# Designing an antibody Fv against a THAP-type domain-containing protein

The target is a THAP-type domain-containing protein from Macrosiphum euphorbiae.

Target sequence: MPSNNCAVIGCDTKYTDKHIIRHRFPKDEETCGVWVQKSGNNNLLNKSPLQIFNYYIICEKHFDASCSTPGFKKLIRGSIPTLNLPGYSSGYSLAKKKKSN

Starting Fv, numbered sequentially along each chain: VH: QVQLVQSGAEVKKPGSSVKVSCKASGGSISRHYTSWVRQAPGQGLEWMGGIIPKFDLLNYAQKFQGRVTITADESTSTAYMELSSLRSEDTAVYYCARAPKIRYGILFFDIWGQGTMVTVSS VL: DIQMTQSPSTLSASVGDRVTITCRASQSISNLLAWYQQKPGKAPKLLIYKASTLQSGVPSRFSGSGSGTEFTLTISSLQPDDFATYYCQQEGLVLLTFGGGTKVEIK

Computed backbone of the complex, before any changes:
């Protein structure tokens, strides 16, 4: 059974948060690697995609709403986490990205 | 077989910005982590951040948060690093470097650009 | 942040010597450590990744060992081409860090 704790470093989602949707890592090596990088979680390094799929999750708070199918609470194939991730200031880096529109 | 070719040397005044380009010749940057690393004269290597364009993966070293912007143009296979509010201590050679295709999120850099000297002086 | 400490900072050696360079991480990094060689005016060149895996095209006189917090780069018999500065790098996902470097000079 995968852990109900979110794998993203700094995320406050706990196994006791019953109403938060949790997504397993994808099994393919490339997409799994992207999720591992986005998570910032060094405990996932050198684990196989299958090991990560079996034991780890990323909670819904890290995915844009467009990644989920309405009503079914499943990720669209190929989705990657983009929200509330370690490794950058969302205000500064994201503001420069969003300002162009 | 892939080569990373960087833009030429620049001389800048304090308070200005510099944007360095890194073109991947003979390959794509879309699925690779392209990193920026600088080296001040006589000093060691300092990681600044990196990008995987296809997956919109973007990391910045905390020291450079707020001053560095890393972007990429997949159609030209070119990554960019812009450093703003330049100071004399930003005088350095700036390298781009590429990791092999992402696997398990482990980052080591087997291909490096030639470096771009940026001199910040009054 | 994980701090990477290299020692020595400078090392004088002769051709034929066995050279040992040490890198210490402030926290365990498993085997996730790379070694680079850099000559003046040139970009770094990858020698070793995952602590002990030799990059293609690197001479077999180079070897790496260690895990956890202590890592070693060894040159079994120093050649003229090996006078350079060597850097370790932890291969972690976020906030990558390099060691301070070890300059190998002619004695």
């Amino acid at each position: 059974m995968p852990s109900n704790n979110c794998a993203v470093i700094g995320c406050d989602t706990k196994y006791t948060d019953k109403h938060i949707i949790r997504h397993r890592f994808p099994k393919d090596e490339e997409t799994c690697g992207v999720w591992v990088q986005k998570s910032g979680n060094n405990n996932l390094l050198n684990k196989s995609p299958l090991q990560i799929f079996n034991y780890y999750i990323i909670c819904e708070k890290h995915f844009d709403a467009s990644c989920s199918t309405p009503g079914f609470k499943k990720l669209i194939r190929g989705s990657i986490p983009t929200l509330n991730l370690p490794g950058y200031s969302s205000g500064y880096s994201l503001a420069k990205k969003k300002k162009s529109n | 077989q892939v080569q990373l070719v960087q833009s030429g040397a620049e001389v800048k005044k304090p308070g200005s910005s510099v944007k360095v380009s890194c073109k991947a010749s003979g390959g794509s940057i879309s699925r690779h982590y392209t990193s920026w690393v600088r080296q001040a004269p006589g000093q060691g290597l300092e990681w600044m951040g990196g990008i995987i364009p296809k997956f919109d993966l973007l990391n910045y070293a905390q020291k450079f948060q707020g001053r560095v912007t890393i972007t990429a143009d997949e159609s030209t296979s070119t990554a960019y690093m812009e450093l703003s509010s330049l100071r004399s201590e930003d005088t350095a050679v700036y390298y781009c470097a590429r990791a092999p295709k992402i696997r398990y999120g482990i980052l080591f850099f087997d291909i490096w650009g030639q470096g771009t000297m940026v001199t910040v002086s009054s | 942040d994980i701090q990477m400490t290299q020692s020595p900072s400078t090392l004088s050696a002769s051709v034929g010597d066995r050279v040992t360079i040490t890198c210490r991480a402030s926290q365990s990094i498993s085997n996730l450590l790379a070694w680079y060689q850099q000559k003046p005016g040139k970009a770094p060149k990858l020698l070793i990744y995952k602590a002990s895996t030799l990059q293609s095209g690197v001479p077999s006189r180079f070897s790496g060992s260690g895990s956890g917090t202590e890592f070693t780069l060894t040159i079994s018999s120093l050649q003229p081409d090996d006078f350079a500065t060597y850097y370790c790098q932890q291969e972690g996902l976020v906030l990558l860090t390099f060691g301070g470097g070890t300059k190998v000079e002619i004695k």

The structures and effects described here come from a prediction model, and no binding was measured.

## Heavy CDR2 and light CDR3

The first design is heavy K54R/light L93S. Heavy Lys54 has no stable contact with the target, while light Leu93 lies against target Val36, Gln37, Gly40, Asn41 and Leu45. Adding these replacements should make predicted binding much tighter, and the design becomes the parent sequence. Light Ser93 hydrogen-bonds to target Asn42, and heavy Arg54 stays unengaged. The binder shifts, gaining hydrogen bonds from heavy Asn59, Tyr60 and Tyr104 to target Gln37, Tyr88 and Glu29, respectively. The smaller serine may permit this repositioning, although neither replacement is tested alone.

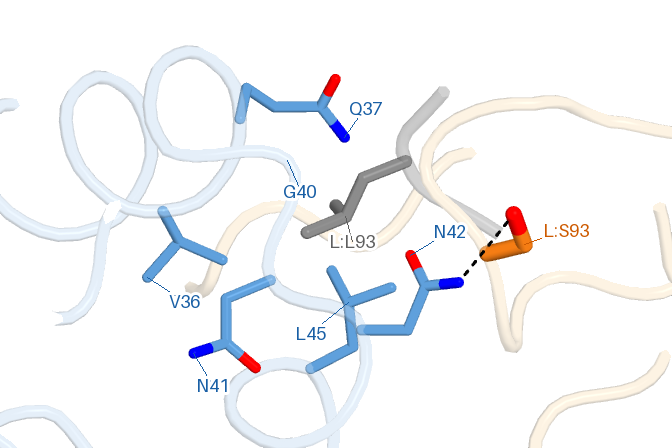
Light L93S near target Val36, Gln37, Asn42 and Leu45, with the old side chain gray, the new one orange and target residues blue. Dashes in these pictures mark polar contacts in a single prediction; the text goes by what most predictions agree on, which may be fewer bonds.

In heavy L57E/I102L, Leu57 starts against target Val34, Gln37 and Lys38, and Ile102 against target Gly33. Modelling the pair suggests much poorer binding, so the parent sequence stays. The binder cannot be placed reliably, which leaves the cause open, though burying a charge beside a valine could be costly.

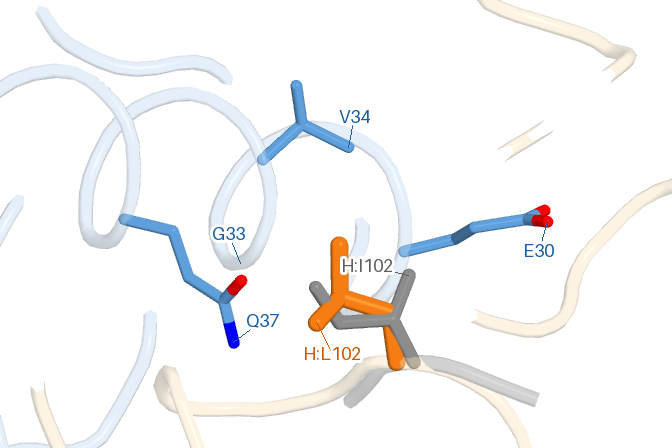
Heavy I102L with target Glu30, Gly33, Val34 and Gln37.

Heavy L58I/light S93T alters a leucine touching target Tyr92 and the serine bonded to target Asn42. The predicted effect is strongly unfavorable, and the design is dropped. Heavy Ile58 only grazes target Ala95. Light Thr93 touches Asn42 without a hydrogen bond, and the heavy-chain bonds to target Gln37 and Glu29 disappear. Both new side chains branch near the backbone, which may hinder their fit.

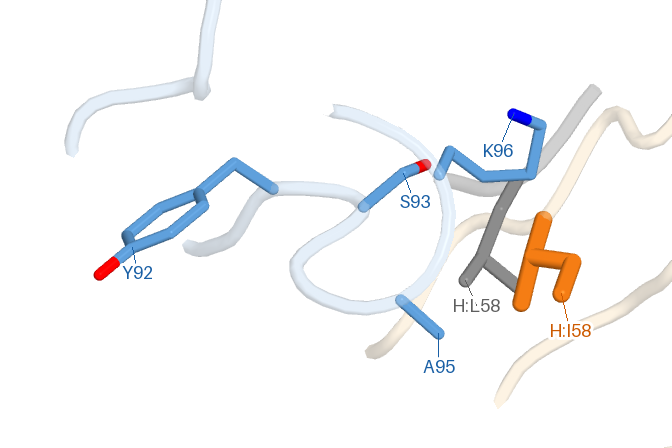
Heavy L58I with target Tyr92, Ser93, Ala95 and Lys96.

Heavy F55M/L57W changes that same Leu57 along with Phe55, which covers target Glu30, Val34 and Ile80 and makes a backbone hydrogen bond to target Lys38. Predicted affinity is greatly reduced, and the parent sequence is kept. No dependable binding geometry emerges. Removing one ring and adding a bulkier one nearby may spoil the loop's shape.

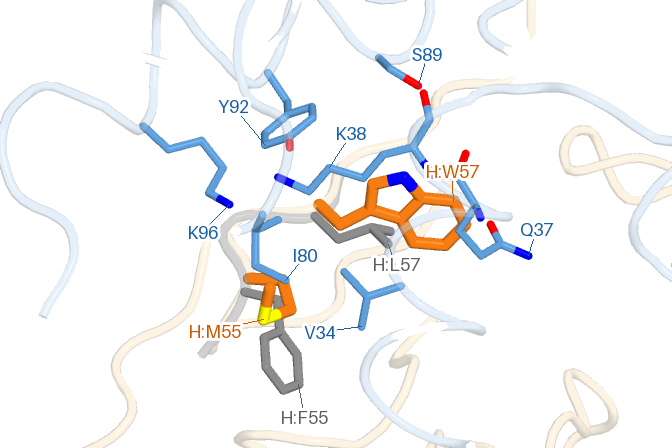
Heavy F55M/L57W laid onto the earlier design's pose, with target Val34, Gln37, Lys38 and Ile80.

## Heavy CDR3 and the target helix

Heavy F55Y/Y104P revisits Phe55 and replaces Tyr104, which touches target Pro49 and hydrogen-bonds to target Glu29. With this pair, binding rises according to the model, giving a new parent sequence. Heavy Tyr55 keeps the phenylalanine's contacts and adds a hydrogen bond to target Glu30. Heavy Pro104 nestles among target Cys32, Gly33, Val36 and Ile52. Heavy Lys101 now forms a salt bridge with Glu29, and heavy Gly105 bonds backbone to backbone with target Leu45. The added hydroxyl and the compact nonpolar ring may both contribute.

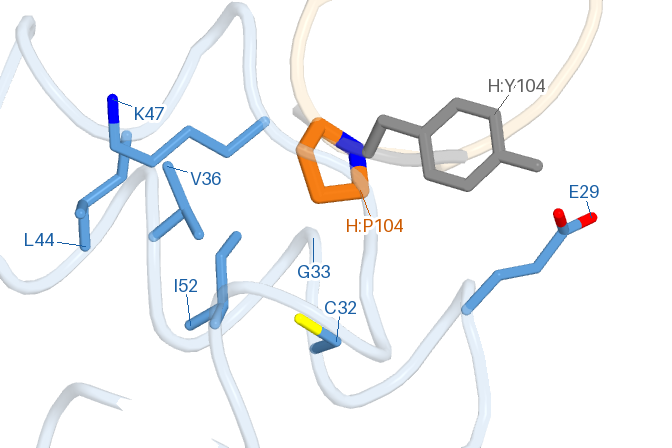
Heavy Y104P with target Glu29, Cys32, Gly33, Val36 and Ile52.

If you make heavy P104K/light S93T, changing the proline in that hollow and the serine bonded to target Asn42, predicted binding goes down. Neither replacement is kept. The binder shifts, and heavy Lys104 instead touches target Pro49 and makes a backbone bond with target Glu29. The heavy Lys101 salt bridge is lost, and light Thr93 again lacks serine's hydrogen bond. A long, charged side chain probably suits the hollow poorly.

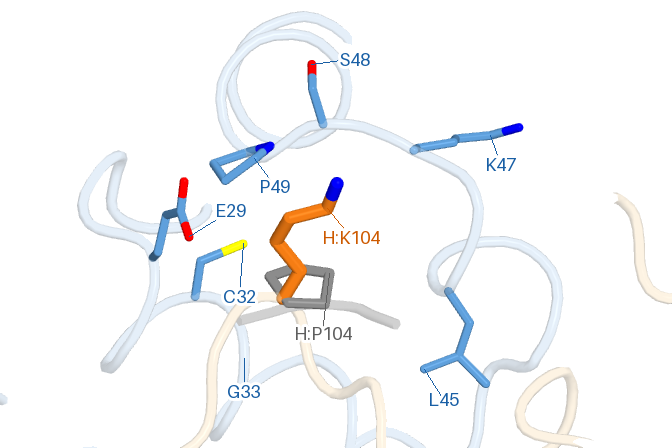
Heavy P104K with target Glu29, Cys32, Gly33 and Pro49.

In heavy Y33L/light L32F, the original tyrosine brushes target Gln37, and the original leucine rests on target Leu45 and Asn46. These replacements should make binding much weaker in the model and are discarded. Light Phe32 keeps both neighbors, heavy Leu33 has no lasting contact, and the bond from heavy Asn59 to Gln37 is among the losses. Heavy Tyr33 may support nearby residues, but the contacts give no clear explanation.

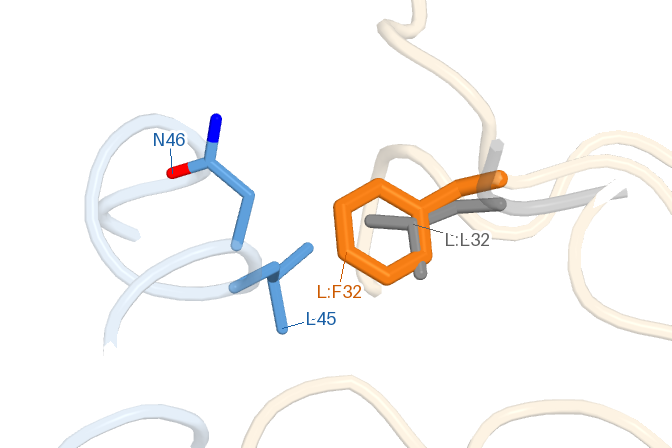
Light L32F with target Leu45 and Asn46.

Heavy L57M/I102K replaces the leucine against target Val34, Gln37 and Lys38 and the isoleucine against target Glu30 and Gly33. Modelling suggests far poorer binding, leaving the parent sequence unchanged. Heavy Met57 misses Val34, and heavy Lys102 only skims the helix. The heavy Tyr55 bond to Lys38 and the heavy Lys101 salt bridge also go. Despite the nearby glutamates, position 102 may need close nonpolar contact more than charge.

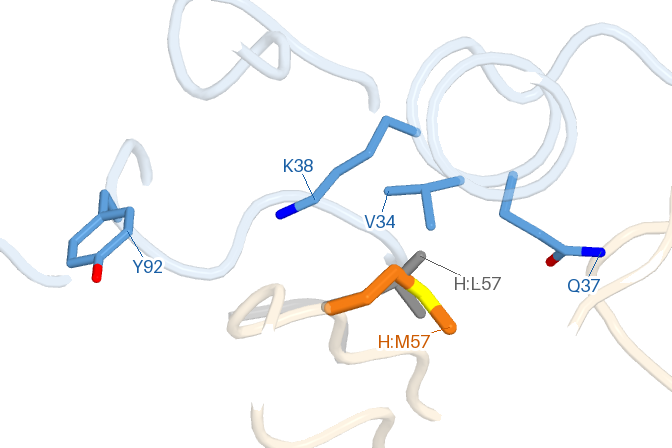
Heavy L57M with target Val34, Gln37 and Lys38.

Heavy R31E/R103F removes arginines that form salt bridges with target Glu30 and Glu29, respectively. The computed effect is unfavorable, so the pair is set aside. Heavy Phe103 spreads over target Glu29, Glu30 and Gly33, while heavy Glu31 hardly reaches Glu30. Heavy Lys101 loses its salt bridge too. Facing an acidic patch with another acid is a plausible cause.

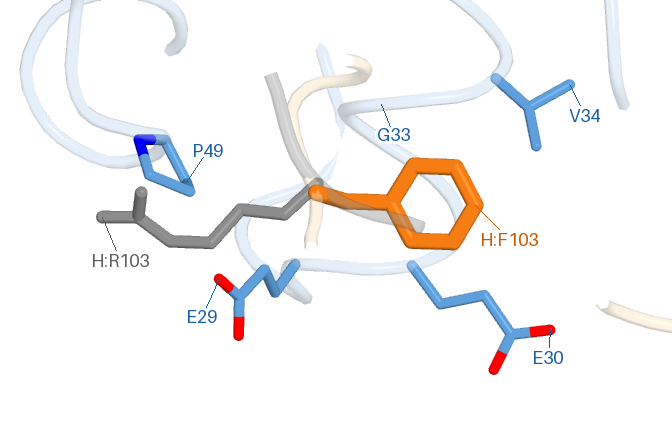
Heavy R103F with target Glu29, Glu30, Gly33 and Val34.

## The target's Gln37 and Asn42–Asn46 region

In heavy L58W/N59Y, Leu58 begins in faint contact with target Tyr88 and Ser89, and Asn59 bonded to target Gln37. Predicted affinity is reduced, and the parent sequence stands. Heavy Tyr59 preserves the bond, and heavy Trp58 grazes target Gly91. However, heavy Asp56 loses its backbone bond to target Lys38, and heavy Lys101 its salt bridge. The larger rings may displace neighboring residues.

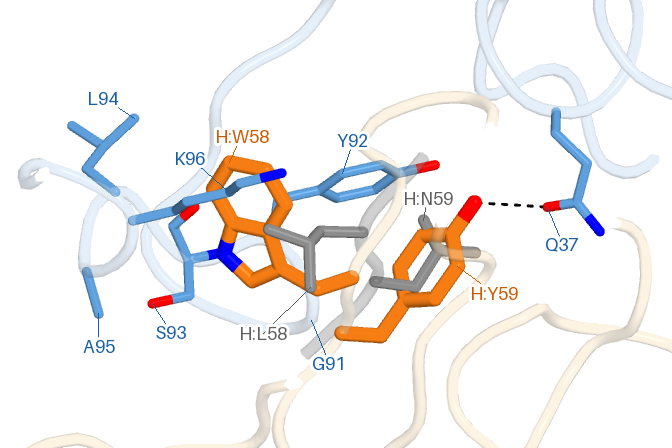
Heavy L58W/N59Y with target Gln37, Gly91 and Tyr92.

Heavy R31K/light G92K changes the arginine paired with target Glu30 and a glycine lightly touching target Asn42 and Leu45. Modelled binding drops sharply, and the design is not retained. Heavy Lys31 keeps the salt bridge, and light Lys92 makes only marginal contacts. Heavy Lys101 switches from target Glu29 to Glu30, and heavy Asn59 releases target Gln37. Preserving the charge at heavy position 31 is not enough here, perhaps because the light loop needs glycine's flexibility.

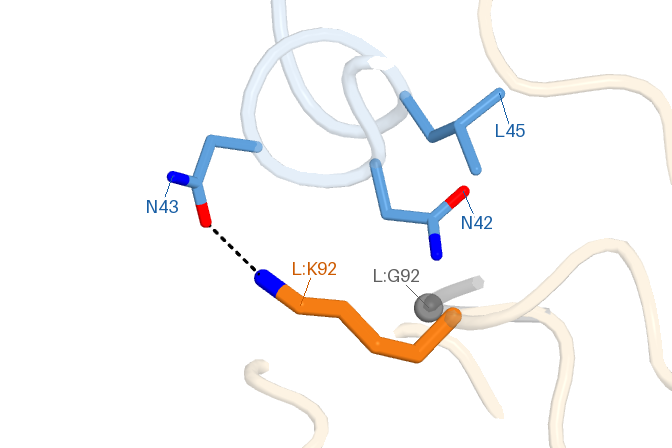
Light G92K with target Asn42, Asn43 and Leu45.

Heavy Gly105 bonds to the backbone of target Leu45, and light Ser30 touches target Asn46. If you make heavy G105N/light S30N, expected binding goes down, so both original residues stay. Light Asn30 gains a hydrogen bond to Asn46, but heavy Asn105 loses the backbone bond and heavy Lys101 its salt bridge. Glycine probably allows a closer backbone approach.

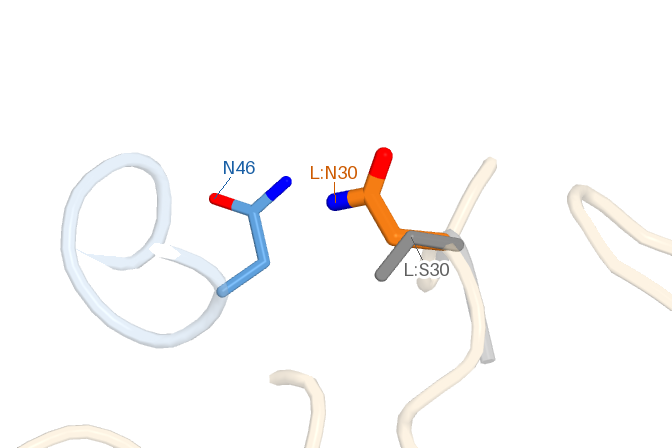
Light S30N with target Asn46.

## The acidic patch and the CDR loops

Heavy Y55S/K101Q replaces the ring covering target Glu30, Val34 and Ile80 and the lysine paired with target Glu29. This should make predicted binding much weaker, and the parent sequence is retained. Heavy Ser55 touches only Val34, and heavy Gln101 finds no consistent partner. Losing both aromatic coverage and a complementary charge likely explains the fall.

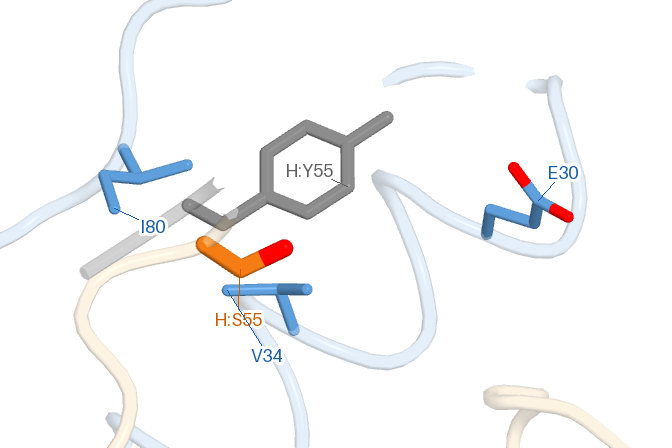
Heavy Y55S with target Glu30, Val34 and Ile80.

In heavy R31M/L58P, Arg31 starts paired with target Glu30, and Leu58 at the fringe of target Tyr88 and Ser89. Modelling suggests much poorer binding, and the design is abandoned. Heavy Met31 touches Glu30 but cannot form a salt bridge, and heavy Pro58 makes only glancing contacts. The binder shifts, and heavy Tyr55 loses its bonds to target Glu30 and Lys38. Either the missing charge or proline's backbone constraint could be responsible.

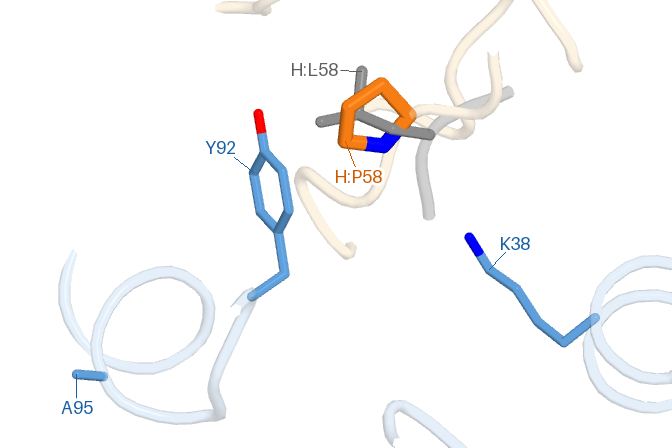
Heavy L58P with target Lys38, Tyr92 and Ala95.

Heavy L57M/light V94R combines the leucine against target Val34, Gln37 and Lys38 with a valine that touches target Gln37, Leu45 and Tyr88 and bonds through its backbone to target Asn42. The predicted effect is unfavorable, so neither replacement carries forward. Heavy Met57 again misses Val34. Light Arg94 bonds to the backbone of target Gln37 and Pro86 but gives up Leu45 and Asn42, and the heavy Asn59 bond and Lys101 salt bridge vanish. The new polar contacts apparently do not repay these losses.

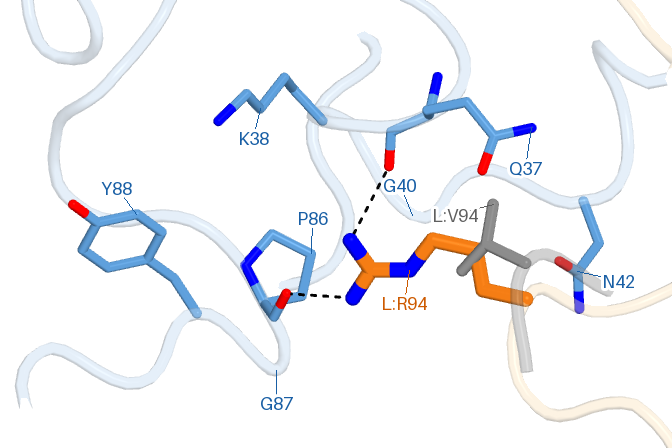
Light V94R with target Gln37, Gly40, Asn42 and Pro86.

Heavy R103A/light V94L changes that same valine and the arginine paired with target Glu29. Predicted affinity is improved, and both replacements are kept. Light Leu94 lies against target Gln37, Gly40 and Leu45 and preserves the Asn42 bond. Heavy Ala103 still touches Glu29, heavy Lys101 keeps its salt bridge and draws closer, and heavy Pro104 adds target Pro49. Lysine may suffice for Glu29 while leucine improves the nonpolar fit, though their separate effects are unknown.

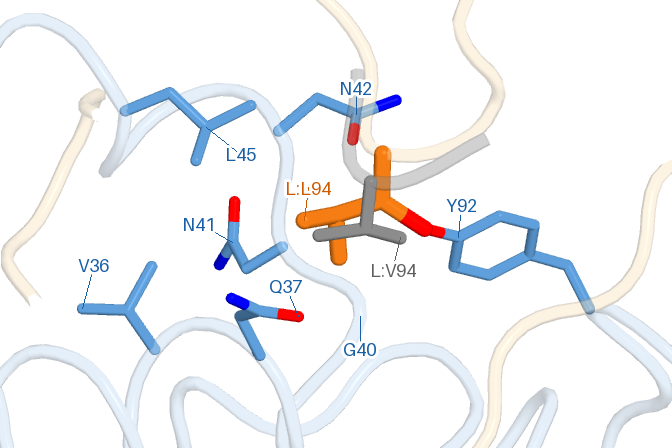
Light V94L with target Gln37, Gly40, Asn42 and Leu45.

## What the target favors

The best design carries heavy K54R/F55Y/R103A/Y104P and light L93S/V94L. It has a confidently modelled interface and is predicted to bind far better than the start.

Final sequence: VH: QVQLVQSGAEVKKPGSSVKVSCKASGGSISRHYTSWVRQAPGQGLEWMGGIIPRYDLLNYAQKFQGRVTITADESTSTAYMELSSLRSEDTAVYYCARAPKIAPGILFFDIWGQGTMVTVSS VL: DIQMTQSPSTLSASVGDRVTITCRASQSISNLLAWYQQKPGKAPKLLIYKASTLQSGVPSRFSGSGSGTEFTLTISSLQPDDFATYYCQQEGSLLLTFGGGTKVEIK

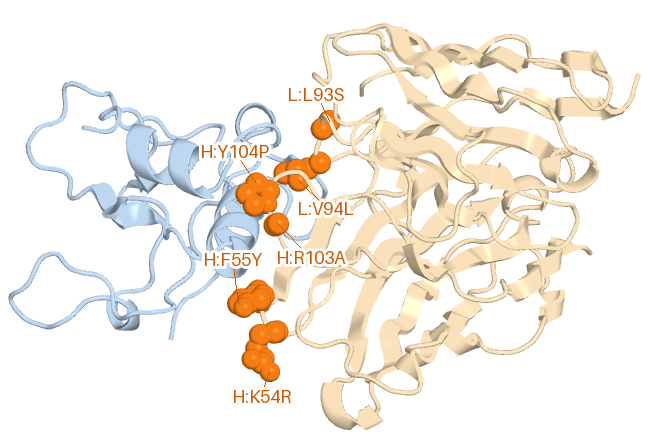
The final complex, with the target pale blue, the binder pale orange and side chains that differ from the start as orange spheres.

The predictions favor positive charges at heavy Arg31 and Lys101, facing target Glu30 and Glu29, while the charge at heavy position 103 appears dispensable. Along the target helix, they favor an aromatic ring with a hydroxyl at heavy Tyr55, aliphatic side chains at heavy Leu57 and Ile102, and a compact heavy Pro104 among target Cys32, Gly33, Val36, Pro49 and Ile52. Heavy Asp56, Asn59 and Gly105 supply hydrogen bonds to target Lys38, Gln37 and Leu45. On the light chain, small polar Ser93 and nonpolar Leu94 engage target Asn42 and its neighbors, while Ser30 and Leu32 cover target Asn46.

Because all replacements come in pairs, individual effects remain inferences. With that limit, the predictions argue against removing the charge at heavy 31 or 101, changing heavy Leu57 or Leu58, and placing long charged side chains at heavy 102, heavy 104 or light 94. They also disfavor threonine at light 93 and enlarging heavy Gly105 or light Gly92.